# Side-chain substitutions in a minibinder against lysozyme

This site on lysozyme asks a binder to satisfy several kinds of chemistry at once. Acidic side chains occupy one region, arginines and a lysine cluster in another, and hydrophobic residues lie beside backbone groups available for hydrogen bonding. Covering the nonpolar surface means also finding partners for any polar groups that lose their water.

Target sequence: MNIERVQKQLELDEGVEHRVYLDHLGYPTFGIGHLITKNDPEFGDEPGTPVTPERVATAFAADLAISENECRVLYKFWEELPEEAQEILVNMMFNLGRPRLSKFKKMNLALEMGDWKEAAMEGRDSRWYNQVGARAERLMVRLENVESW

The starting design is a 74-residue minibinder with four helices: QYPVTEEDIEELRRLLQGFGYHRSSLREPDRELIKLLKSGKVPPSEAIEVGKKFDETGDEDELEKAVEELKKRL

Here is the predicted structure of the unmutated complex.
Amino acid sequence: MNIERVQKQLELDEGVEHRVYLDHLGYPTFGIGHLITKNDPEFGDEPGTPVTPERVATAFAADLAISENECRVLYKFWEELPEEAQEILVNMMFNLGRPRLSKFKKMNLALEMGDWKEAAMEGRDSRWYNQVGARAERLMVRLENVESW
Amino acid sequence: QYPVTEEDIEELRRLLQGFGYHRSSLREPDRELIKLLKSGKVPPSEAIEVGKKFDETGDEDELEKAVEELKKRL
């Protein structure tokens, strides 16, 4: 999986912010949708505190590693997937989290069978697709064209 | 009001999002359930049990219904 490519794709889909800010529930956040926890050096920083591009990149790399590991847990065939499919699923993992992505049973079965067009069709047949709109369609177009690259 | 620990809140968030703590993977019913837990107005064990069922099933309709049932008790 190409980390720089995935980072750029997620910056476009999620946005990027080089400062601490509060989300809707008052949760401190920075970078590419990174929720600050007690284990982050930014814990306790006030909204508006700058975050360096280097820190944003390292936080994202750590978040990506976690999301890829969540994908490995969910998809036993993960290592056999084409790189493009892996990158699409990591983007979905960022957006959905493991519990919601695990519910995509028909899509996940099609992924195991290498049926990329069926996987995209099943991904479109979801609450997520209707809620997220254009981002989900961009991902499903990529998914149905895996190996047509 | 029920005593609520930071460990309760962290457990619930993990059950709703998994290990990746991204703002986009925290949906509105998740945020409502966390808010109910933080309020101290529902037993932490009940909020966490709702989270455990969601972690197991990924069923958003069940989650939304369970959140609404808890809200009725306020």

All structures and outcomes here are computed, so each change in binding is a prediction and not a measurement. Each variant is compared with the template, the best design up to that point.

## 1. E60L

E60L, in binder helix 4, gives a large predicted loss. The glutamate packs against target R100 and R127 and forms salt bridges with both, whereas the leucine variant cannot be placed reliably on the target. Removing a negative charge from between two arginines is the likely cause.

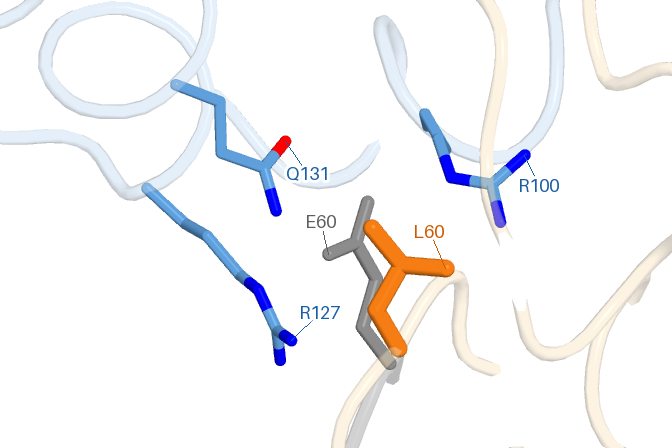
E60L laid onto the template's pose near target R100, R127 and Q131, with the old side chain gray, the new one orange and target residues blue. These views use one predicted model apiece and draw its polar contacts as dashes; the text goes by what most predictions agree on, which may be fewer bonds.

## 2. I34V

With I34V in helix 2, predicted binding is essentially unchanged. The isoleucine only grazes target Y27, and the shorter valine makes no persistent contact. So marginal an interaction apparently matters little, and the template keeps I34.

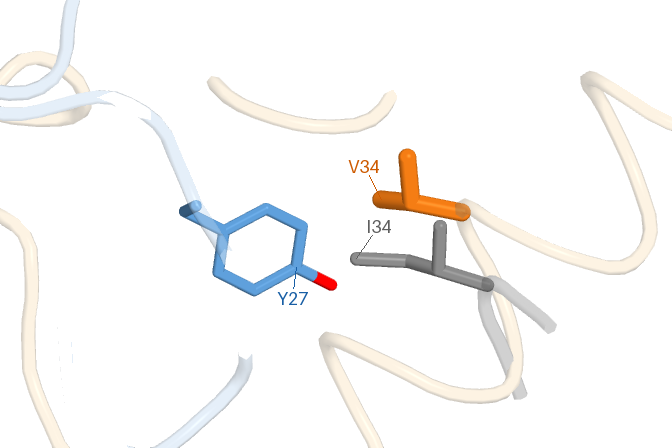
I34V beside target Y27.

## 3. G58S

The G58S variant, altered in the loop between helices 3 and 4, is predicted to bind far worse. Glycine lies at the fringe of target P99 and K103, and with serine no dependable binding arrangement emerges. The loop may need a backbone conformation that glycine adopts more easily than other residues.

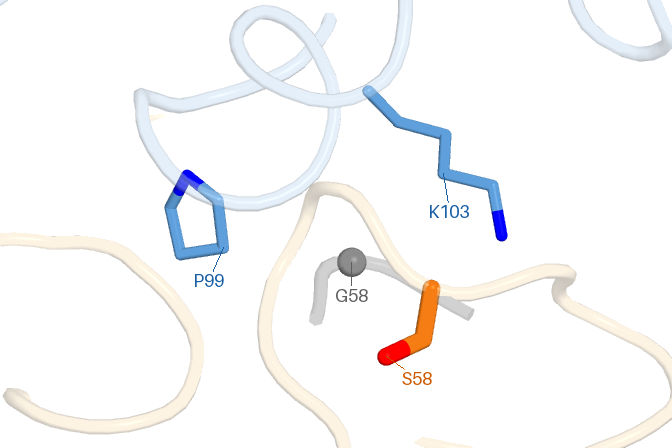
G58S superimposed on the template's pose, with target P99 and K103.

## 4. G58Q

Predicted affinity decreases sharply with G58Q. The glutamine rests against target P99, but binder D55 loses its salt bridge to target R98. That both a small and a longer polar side chain fare badly suggests that this loop position is best left without one.

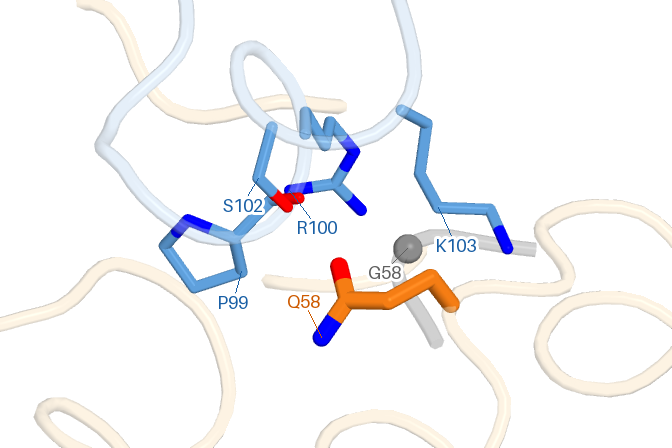
G58Q with target P99, R100, S102 and K103.

## 5. G20M

G20M, in the loop between helices 1 and 2, yields a predicted gain and becomes the template. Where glycine scarcely reaches target I66, methionine packs against target D63, S67, M93 and F94. Its flexible, nonpolar chain plausibly fills vacant space beside the last two.

Binder H22 also trades its contact with target D63 for packing against E14 and G33 and a hydrogen bond to the I32 backbone, which may contribute. Binder K38 loses its packing against target Y27.

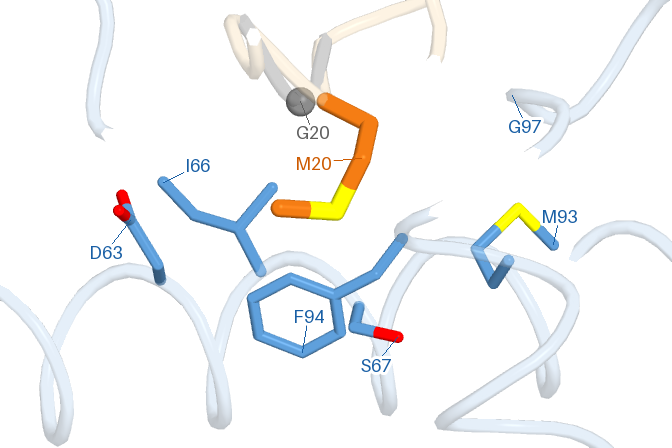
G20M among target D63, I66, S67, M93 and F94.

## 6. L15G

Predicted binding is greatly reduced by L15G in helix 1. The leucine makes only glancing contact with target P99, yet the variant has no well-defined position on the target. Contacts do not explain this, although glycine may destabilize the helix or the binder's internal packing.

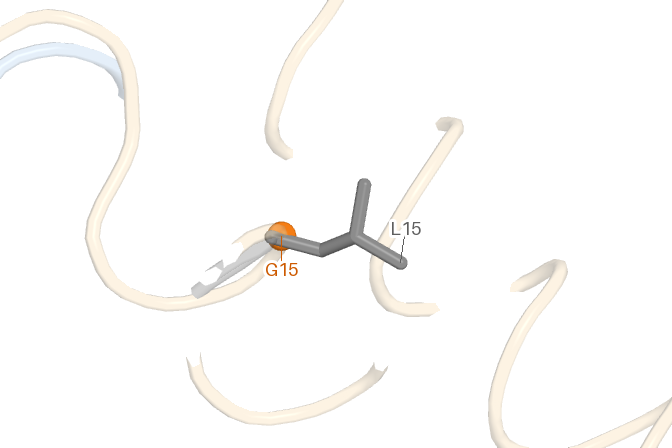
L15G laid onto the template's pose, with no target residue close enough to be drawn.

## 7. R23P

The modelled interface improves with R23P, in the loop after helix 1, and the substitution is carried forward. Arginine forms a salt bridge with target E14, hydrogen-bonds to target Y21 and the E14 and G33 backbones, and lies against G33 and L35. Proline retains only the G33 packing.

Its neighbours rearrange. Binder H22 gains a hydrogen bond to target E14 and loses one to the F94 backbone, which binder S24 now engages. Binder Y21 packs against target L35 but gives up its backbone bond there and its contact with T37. Proline's restricted backbone may hold the loop in a shape that outweighs the lost interactions.

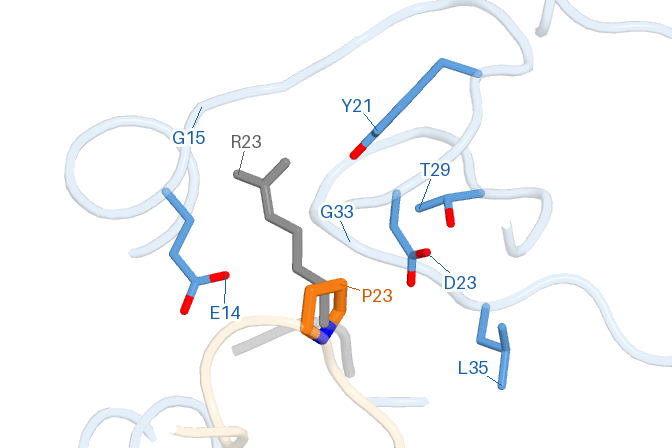
R23P with target E14, Y21, G33 and L35.

## 8. F54Q

F54Q in helix 3 increases predicted affinity and joins the template. Phenylalanine lies against target R100, while glutamine only brushes R100 and K103, so the contacts offer no clear explanation. A polar amide may suit this charged edge of the site better than an aromatic ring.

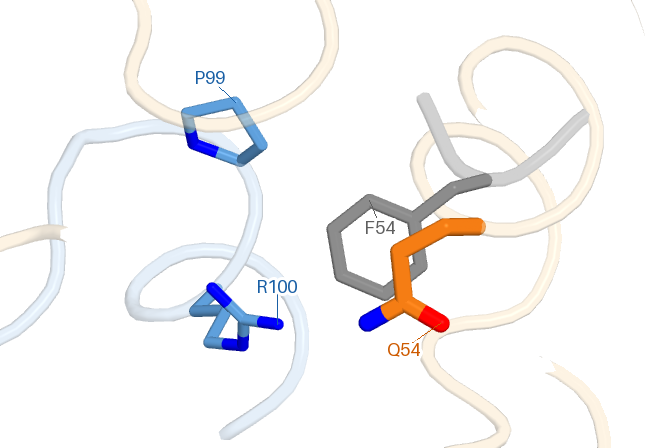
F54Q near target P99 and R100.

## 9. P23Y

The modelled interface deteriorates markedly with P23Y. Tyrosine keeps proline's packing against target G33, adds packing against D23 and H24, and hydrogen-bonds to H24 and the G33 backbone. Binder H22 and R31 also gain polar contacts.

However, binder S24 loses its backbone hydrogen bond to target N95, and binder I34 and K35 both leave target L25. Like arginine, tyrosine makes more contacts than proline yet fares worse, suggesting that this position mainly sets the loop's shape.

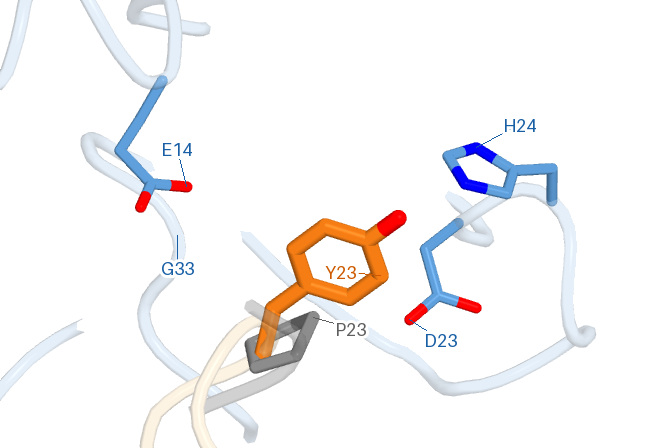
P23Y with target E14, D23, H24 and G33.

## 10. F19L

F19L, in the loop after helix 1, leaves predicted affinity about level and is not adopted. Both residues pack against target E70 and hydrogen-bond to it through their own backbone. That bond needs no aromatic ring, and leucine appears to supply adequate packing.

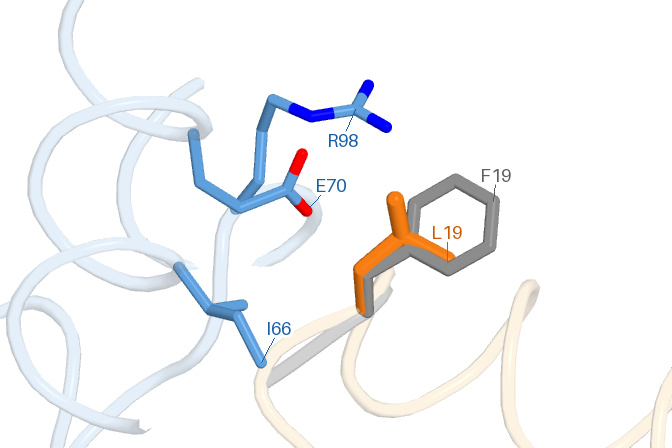
F19L beside target I66, E70 and R98.

## 11. T57I

A large predicted loss follows T57I in helix 3. Either residue only skims target K103, and the differences lie elsewhere. Binder E60 switches its salt bridge from target R100 to R127, while binder S25 and R27 lose hydrogen bonds to the backbones of target F94 and N95, respectively. The bulkier, nonpolar residue may shift how the binder sits.

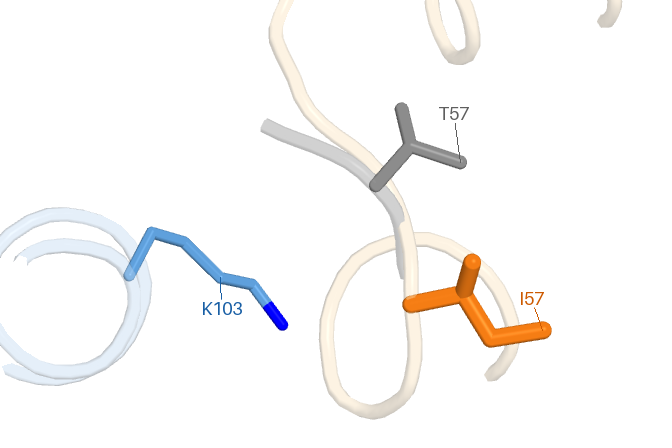
T57I next to target K103.

## 12. M20E

With M20E, the design is predicted to bind much worse. Methionine nestles against target S67, M93 and F94, whereas the glutamate variant finds no reliable pose. A carboxylate is probably costly to bury on this largely nonpolar patch, and nearby target D63 and E70 may repel it.

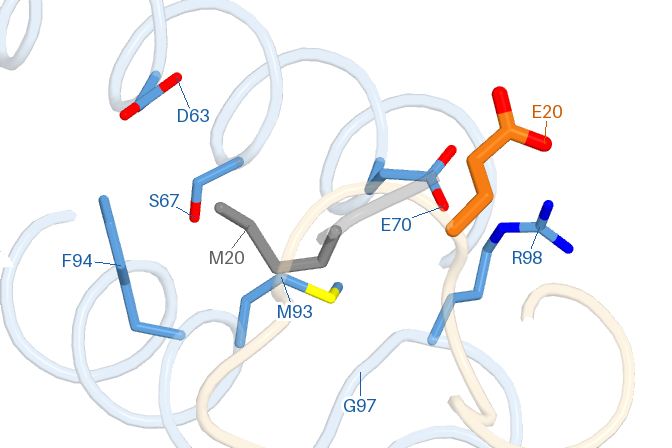
M20E overlaid on the template's pose among target D63, S67, E70, M93 and F94.

## 13. Q17F

Q17F in helix 1 reduces predicted binding. Glutamine lightly contacts target G97, R98 and P99, and phenylalanine adds only equally faint contacts with E70 and R100. Binder Y21 gains contacts with target D23 and L25, but binder M20 moves from target S67 and M93 to I66, and binder S25 loses its backbone bond to target F94. The ring seems to disturb the adjoining loop without finding firm packing of its own.

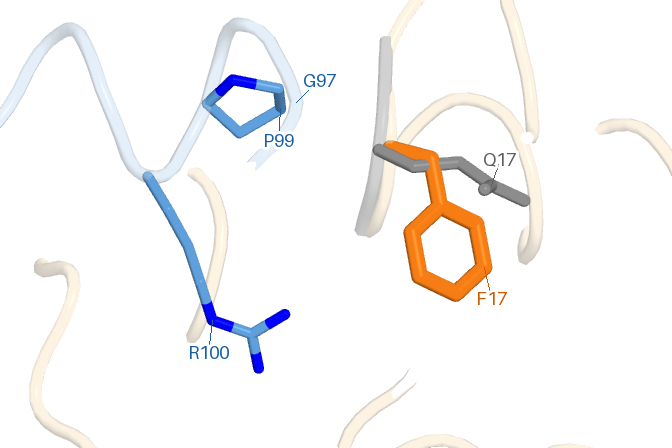
Q17F near target G97, P99 and R100.

## 14. R13F

Predicted affinity decreases steeply with R13F in helix 1. Arginine lies against target Y27, while phenylalanine holds no lasting target contact. Binder M20 gains target I66, but binder H22 loses its hydrogen bond to target E14, and binder S25 separates from target F94 and L96. Arginine's reach and its attraction to aromatic rings may help position the binder.

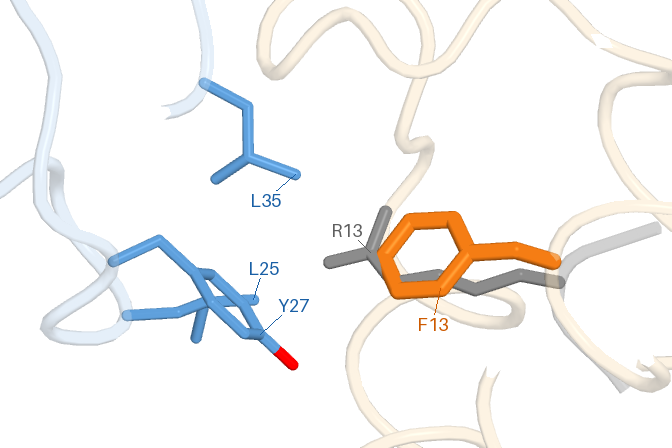
R13F with target L25, Y27 and L35.

## 15. E56Y

E56Y in helix 3 produces a large predicted loss. Glutamate is only marginally in contact with target K103, and the variant's placement is uncertain, so direct contacts explain little. Weaker attraction to this basic region or the bulk of tyrosine could be responsible.

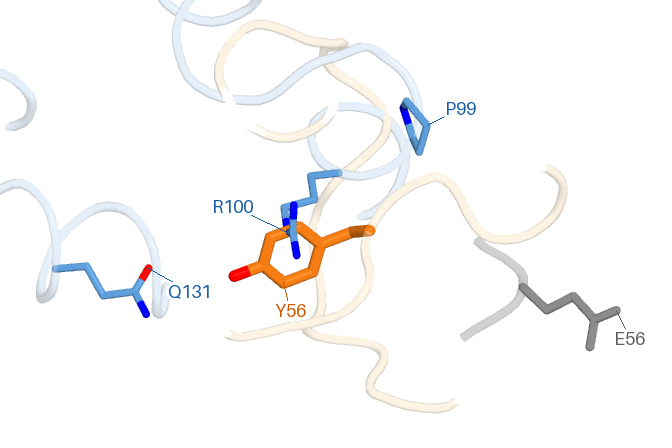
E56Y laid onto the template's pose near target P99, R100 and Q131.

## 16. D55I

The modelled interface deteriorates severely with D55I in helix 3. The residue's backbone hydrogen bond to target K103 survives, and binder E60 gains a salt bridge to target R127. However, binder D30 loses its bridge to target R100, and binder S25 and R27 lose their bonds to the target F94 and N95 backbones. Replacing an acid with a branched hydrocarbon beside the basic cluster may displace the binder.

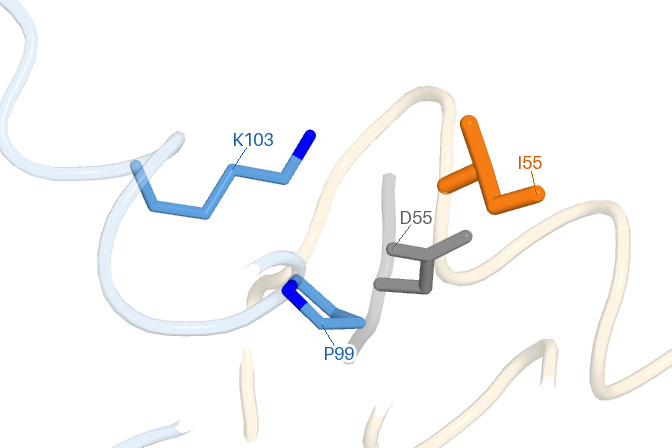
D55I beside target P99 and K103.

## 17. H22M

H22M, in the loop after helix 1, is predicted to bind far worse. Methionine preserves the packing against target G33 and F94 but cannot reproduce histidine's hydrogen bond to E14. The backbone bond between binder S25 and target F94 also disappears. This position appears to need a hydrogen-bond donor as well as bulk.

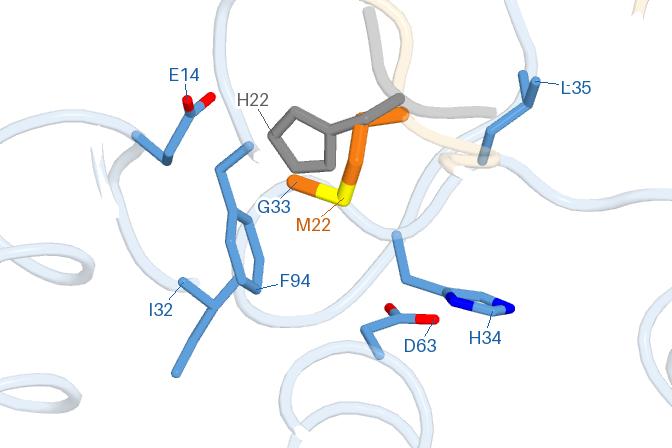
H22M among target E14, I32, G33 and F94.

## What the target wants from a binder

The best design combines G20M, R23P and F54Q. It has a confidently modelled interface and is predicted to bind far better than the starting design.

Final sequence: QYPVTEEDIEELRRLLQGFMYHPSSLREPDRELIKLLKSGKVPPSEAIEVGKKQDETGDEDELEKAVEELKKRL

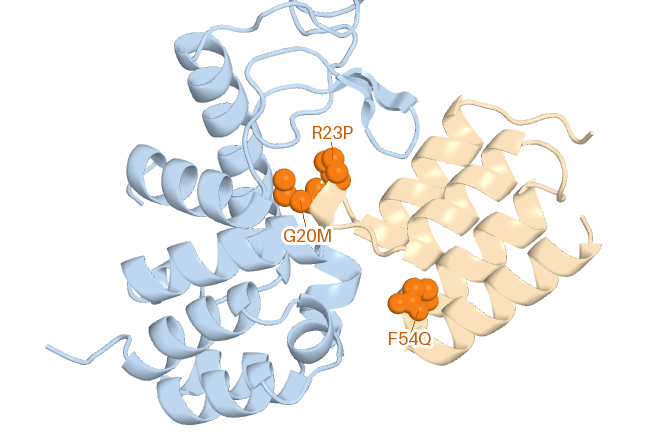
The final complex, with the target pale blue, the binder pale orange and the side chains changed by G20M, R23P and F54Q as orange spheres.

The predictions favor a closely fitted loop after helix 1. Binder position 20 suits a flexible nonpolar side chain against target M93 and F94, position 22 a histidine that bonds to target E14, and position 23 a compact, rigid proline. Position 19 accepts phenylalanine or leucine. Binder S24, S25 and R27 fasten the loop to the target backbone at F94 and N95, and loss of the S25 bond recurs among variants with reduced predicted binding.

Around the basic cluster of target R100, K103 and R127, the predictions favor acidic and polar partners. Binder E60 appears important, D30, D61 and E64 supply further salt bridges, and glutamine is preferred to phenylalanine at 54. Elsewhere, binder R13 suits target Y27.

The predictions argue against hydrophobic replacements at binder positions 55 to 57 and 60, an acid at 20, aromatic rings at 13, 17 or 23, and replacing L15 or G58. Several of these positions hardly meet the target, so a residue with little contact is not necessarily free to change.